# Shaping a minibinder for TsaE

This site on TsaE, a tRNA threonylcarbamoyladenosine biosynthesis protein from Enterococcaceae, mixes nonpolar and aromatic side chains with charges of both signs. A binder has to cover the greasy surface while leaving the polar groups with partners or access to water.

Target sequence: MIQINGLQEMEQLGMLLGQTAQGGNVLILSGDLGAGKTTLSKSIAKGLGIQQMIKSPTYTLIREYDEGRLPFYHMDVYRIDGDVEGMGLEEYFEGDGLCVVEWGELLTELPEDYLHLTIHKVADEEDKREMAFKAHGKLATDWLAKVKAVGKFHE

Starting minibinder, 92 residues: SLLEELYRYLKRYEDEYQFAVTRRGDRLLIFARREFPDNVRAVLRSFAGSIPFRPISSPLPYVVIRVRRRPDGSLVFRDFRTGEVLYELPPR

All structures and binding effects here come from computer modelling, not measurement. Each trial makes a substitution in the working design, the best so far. Residues belong to the binder unless marked as the target's.

## Around the target's strand

Problem: What does Y7H do in the binder's first helix?

Solution: It is predicted to be harmless but no improvement, so Tyr7 stays. Histidine keeps tyrosine's hydrogen bond to target Glu64, suggesting that either ring can serve as the donor.

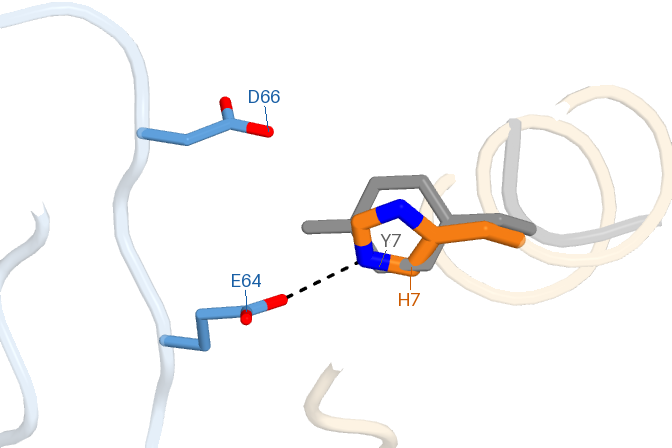
Y7H beside target Glu64 and Asp66, with the old side chain gray, the new one orange and target residues blue. Each close-up shows one of several predicted models, with close polar atoms joined by dashes; the text goes by what most predictions agree on, which may be fewer bonds.

Problem: How does A20V fare in the first strand?

Solution: Predicted affinity decreases, and Ala20 stays. Alanine rests against target Ile62, whereas the valine variant cannot be placed reliably. There may be too little room for a branched side chain.

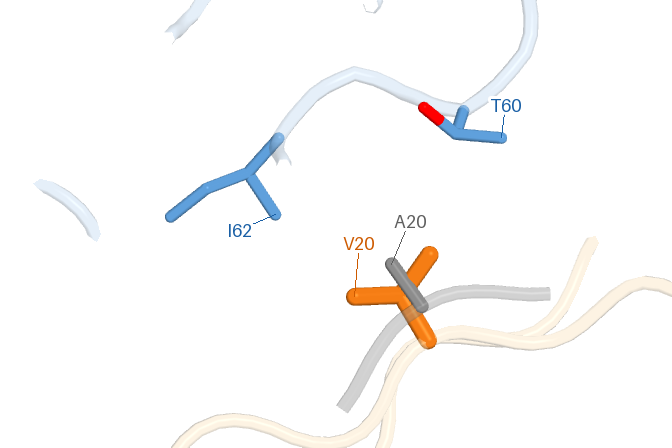
A20V near target Thr60 and Ile62.

## Around target Met87 and Tyr92

Problem: What follows from Y62E in the third strand?

Solution: The variant is expected to be a far weaker binder and is dropped. Tyr62 lies against target Tyr59, Thr60, Leu61 and Ile80, hydrogen bonding to target Arg79 and the backbone of target Tyr59 and Leu61. The variant's pose is uncertain, but glutamate probably cannot replace that broad aromatic surface.

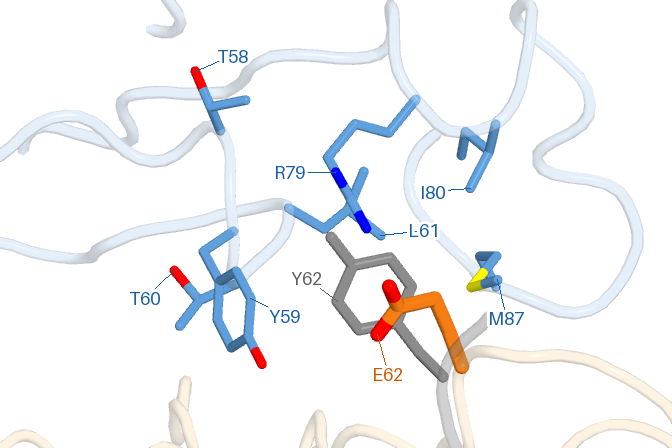
Y62E among target Tyr59, Thr60, Leu61, Arg79 and Ile80.

Problem: And F80E, in a binder loop?

Solution: It is predicted to destabilize the complex, so Phe80 remains. The ring covers target Gly86, Met87 and Gly88, a stretch that seems to offer a carboxylate little. No dependable model shows where glutamate would sit.

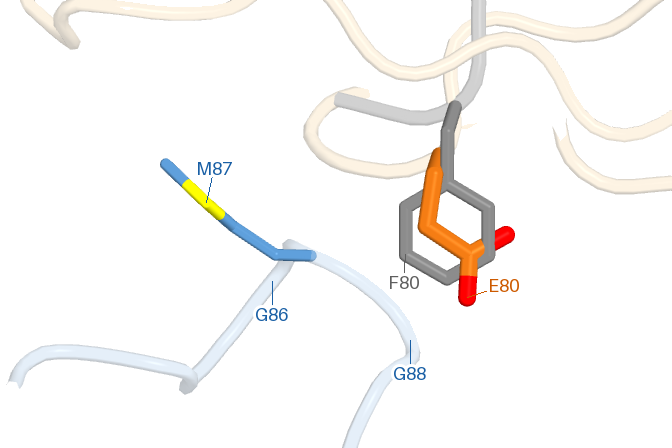
F80E beside target Gly86, Met87 and Gly88.

Problem: What is the effect of L29H in the second strand?

Solution: Predicted affinity increases, and His29 joins the working design. Leucine's packing against target Gly88 and Tyr92 gives way to a hydrogen bond with that tyrosine. Arg27 loses its own hydrogen bond to target Tyr92, while Arg66 gains a salt bridge to target Glu91. The benefit may reflect this whole polar rearrangement.

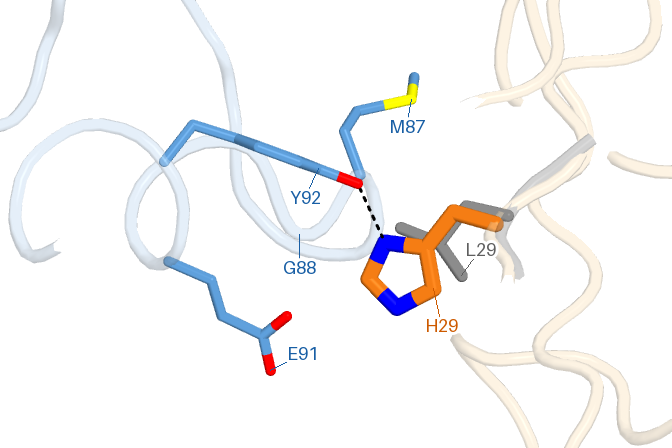
L29H with target Met87, Gly88, Glu91 and Tyr92.

## From target Thr60 to Asp66

Problem: How does the larger ring of Y7W fare?

Solution: It is expected to reduce affinity and is set aside. Tryptophan retains the hydrogen bond to target Glu64 and adds contact with target Asp66, but Glu35 loses its salt bridge to target Arg79. The bulk may shift the binder at a cost elsewhere.

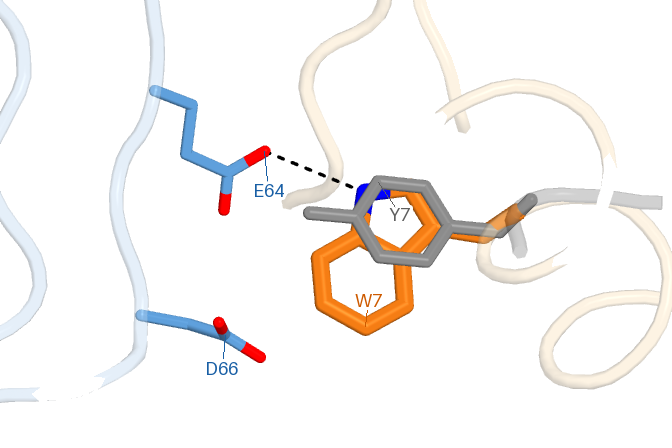
Y7W near target Glu64 and Asp66.

Problem: What happens when A20G removes a methyl group?

Solution: The substitution is predicted to be helpful and is carried forward. Alanine's contact with target Ile62 dwindles to a graze of target Thr60 and Ile62, and Arg24 loses its hydrogen bond to the backbone of target Glu91. These contacts do not explain the gain, though the valine result also suggests that space is tight.

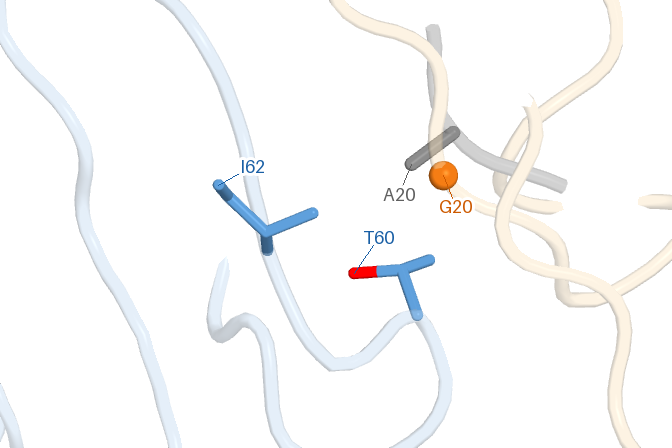
A20G beside target Thr60 and Ile62.

## Near target Gly86, Arg63 and Glu64

Problem: What does the charge reversal R81E do in a binder loop?

Solution: It is predicted to be harmful, so Arg81 stays. Both side chains only brush target Gly86, leaving the result unexplained by direct contacts.

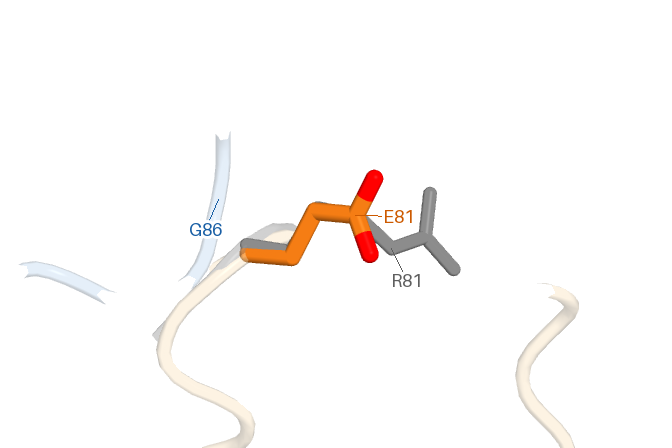
R81E near target Gly86.

Problem: How does E14H in the first helix compare?

Solution: A weaker binder is expected, and Glu14 is retained. In the working design, glutamate forms a salt bridge with target Arg63. Histidine, usually uncharged, merely skims target Thr60 and Arg63, so the lost attraction is the likely cost.

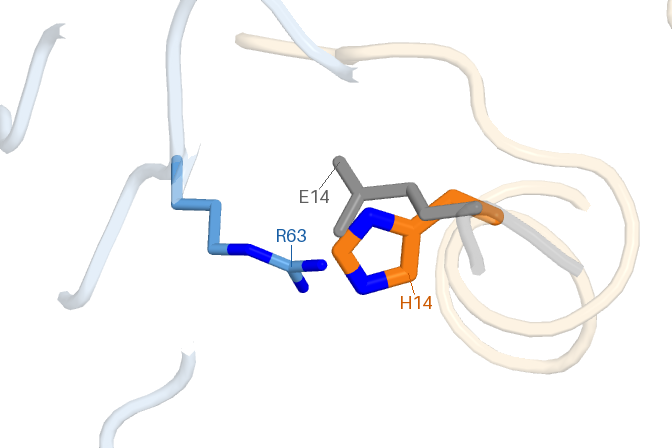
E14H beside target Arg63.

Problem: What comes of T22D in the first strand?

Solution: Predicted affinity decreases sharply, so Thr22 stays. Threonine nestles against target Ile62, Glu64 and Tyr92 and hydrogen bonds to that tyrosine. The variant has no reliable pose, but aspartate plausibly fits this partly nonpolar spot poorly and may also repel target Glu64.

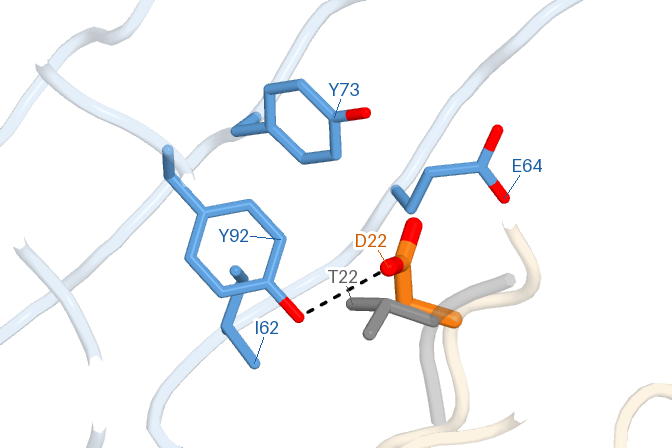
T22D among target Ile62, Glu64, Tyr73 and Tyr92.

Problem: What if E14K puts a positive charge on the helix?

Solution: This is predicted to destabilize the complex greatly and is rejected. The salt bridge to target Arg63 becomes a meeting of like charges, and Lys11 loses its hydrogen bond to the backbone of target Glu64. Together with E14H, this points to a preference for negative charge here.

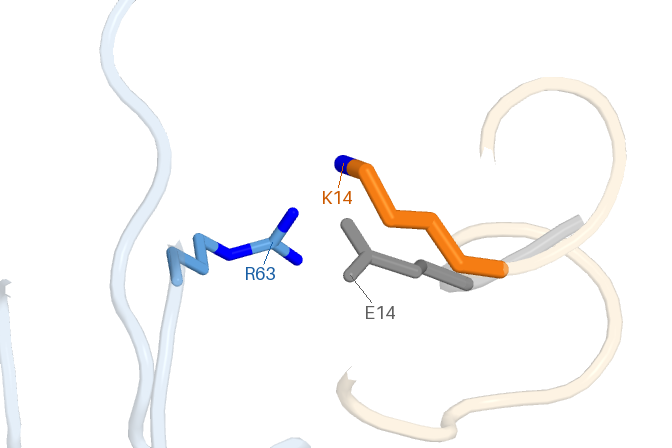
E14K beside target Arg63.

## The face of the binder's sheet

Problem: How does F31D affect the design?

Solution: It is expected to reduce affinity severely, and Phe31 remains. From the second strand, its ring contacts target Leu61, Ile62, Leu89 and Tyr92. The variant's placement is uncertain, but burying a charge in this largely nonpolar patch would probably be costly.

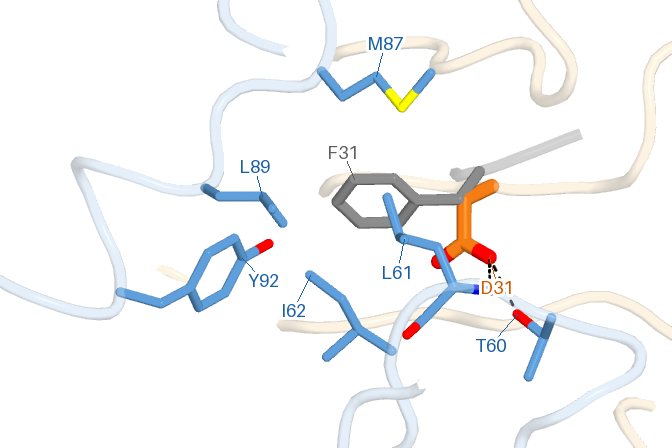
F31D among target Leu61, Ile62, Met87, Leu89 and Tyr92.

Problem: What does V64Y do in the third strand?

Solution: It is predicted to be very harmful, so Val64 stays. Tyrosine keeps valine's contact with target Met87 and reaches target Gly88. However, Phe80 loses touch with both, and Leu60 with target Gly86, suggesting that the large ring crowds out its neighbors.

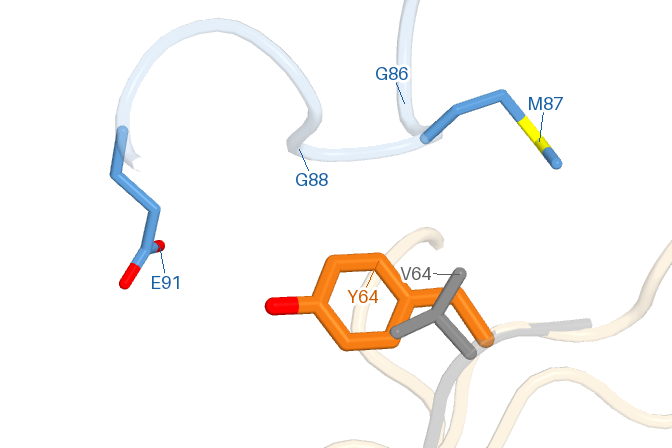
V64Y near target Gly86, Met87, Gly88 and Glu91.

Problem: And R33L, in the second strand?

Solution: It is expected to enhance affinity, and Leu33 enters the working design. Arginine touches target Tyr59 but sits near the like charge of target Arg79. Leucine fits against both and against target Leu61, probably replacing repulsion with nonpolar contact.

Other shifts may contribute. Gly20 gains a backbone-to-backbone hydrogen bond with target Thr60, and Phe31 trades target Leu89 for target Met87. Leu60 leaves target Gly86, and Tyr62 loses its hydrogen bond to the backbone of target Tyr59.

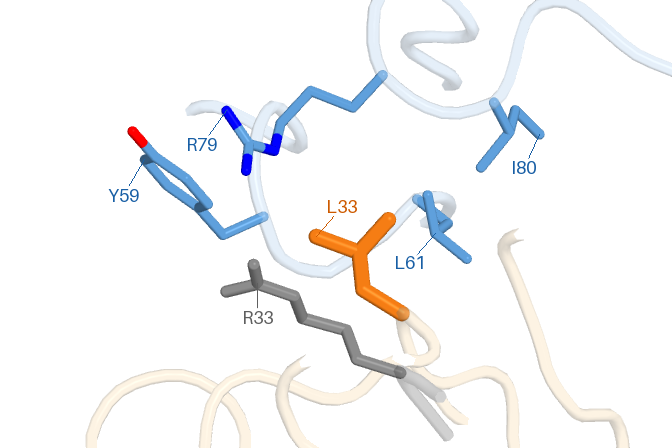
R33L with target Tyr59, Leu61, Arg79 and Ile80.

## Around target Tyr59 and Glu64

Problem: What does the added hydroxyl of F36Y do?

Solution: Predicted affinity is essentially unchanged, and Phe36 is kept. Either ring at this loop position makes only glancing contact with target Tyr59, so the hydroxyl appears to add little.

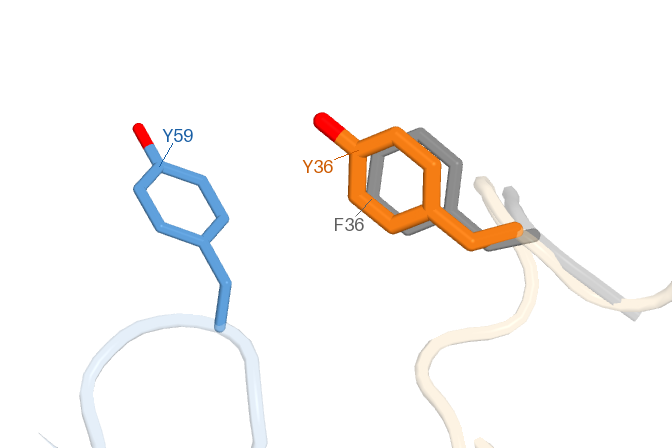
F36Y near target Tyr59.

Problem: How does the neutral amide of T22N fare?

Solution: The variant is expected to be a much weaker binder and is discarded. Asparagine still touches target Glu64 and Tyr92, but gives up threonine's packing with target Ile62 and Tyr73 and its hydrogen bond to target Tyr92. Hydrogen bonds from Tyr7 to target Glu64 and from His29 to target Tyr92 also vanish. Since asparagine and aspartate both fare badly, threonine's shape and hydroxyl probably matter beyond its lack of charge.

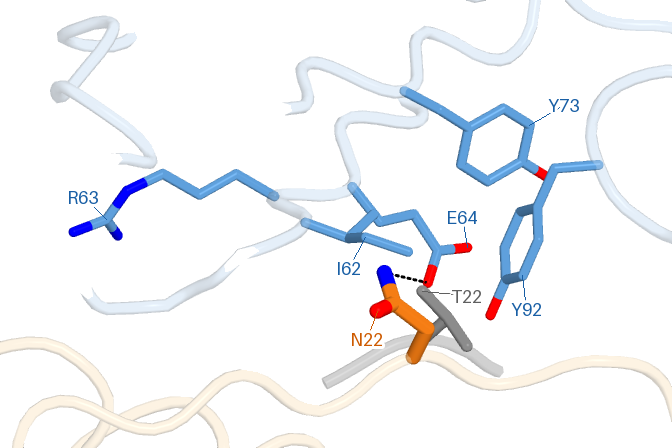
T22N among target Ile62, Arg63, Glu64, Tyr73 and Tyr92.

Problem: What results from Y7K in the first helix?

Solution: Predicted affinity decreases steeply, so Tyr7 stays, with its hydrogen bond to target Glu64. Lysine could in principle pair with that glutamate, but no trustworthy pose emerges. Across the variants tried here, a moderately sized ring that donates a hydrogen bond seems preferred.

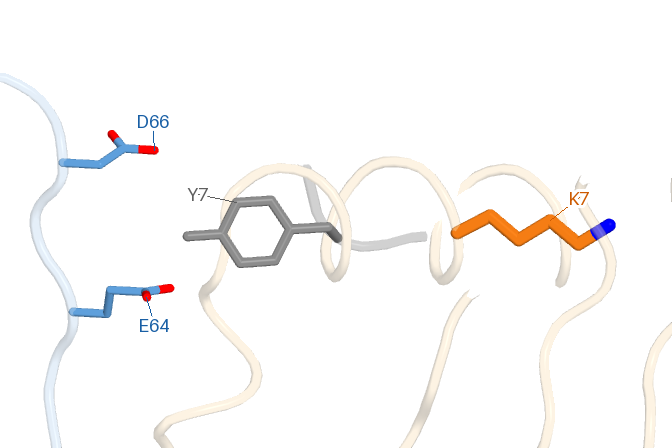
Y7K, laid onto the working design's pose, near target Glu64 and Asp66.

## The whole interface

The best design carries A20G/L29H/R33L. It is expected to be a far stronger binder than the start, and its interface is modelled with confidence.

Final sequence: SLLEELYRYLKRYEDEYQFGVTRRGDRLHIFALREFPDNVRAVLRSFAGSIPFRPISSPLPYVVIRVRRRPDGSLVFRDFRTGEVLYELPPR

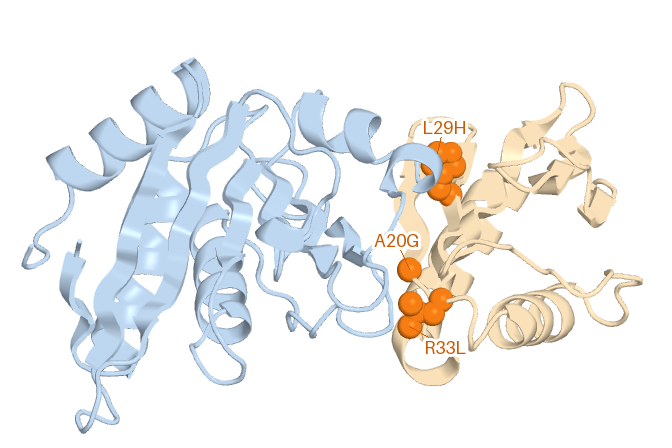
The final complex, with the target pale blue, the binder pale orange and side chains that differ from the start as orange spheres.

The predictions favor nonpolar cover for the target's Leu61, Ile62, Ile80 and Met87 region: aromatic Phe31, Tyr62 and Phe80, a compact Val64, and leucine rather than arginine at position 33. They favor glycine at position 20, where the backbones meet, and Thr22 and His29 as hydrogen bond partners for target Tyr92.

Around this center, they favor tyrosine or histidine at position 7 for target Glu64, and an acidic Glu14 for target Arg63. The final model also pairs Asp15 with target Lys55 and Arg63, Glu35 with target Arg79, and Arg24 and Arg27 with target Glu91, though no trial tests these directly.

The predictions argue against acidic replacements for Phe31, Tyr62, Phe80 or Arg81, extra bulk at positions 20 and 64, aspartate or asparagine at 22, tryptophan or lysine at 7, and positive charges facing the target's arginines.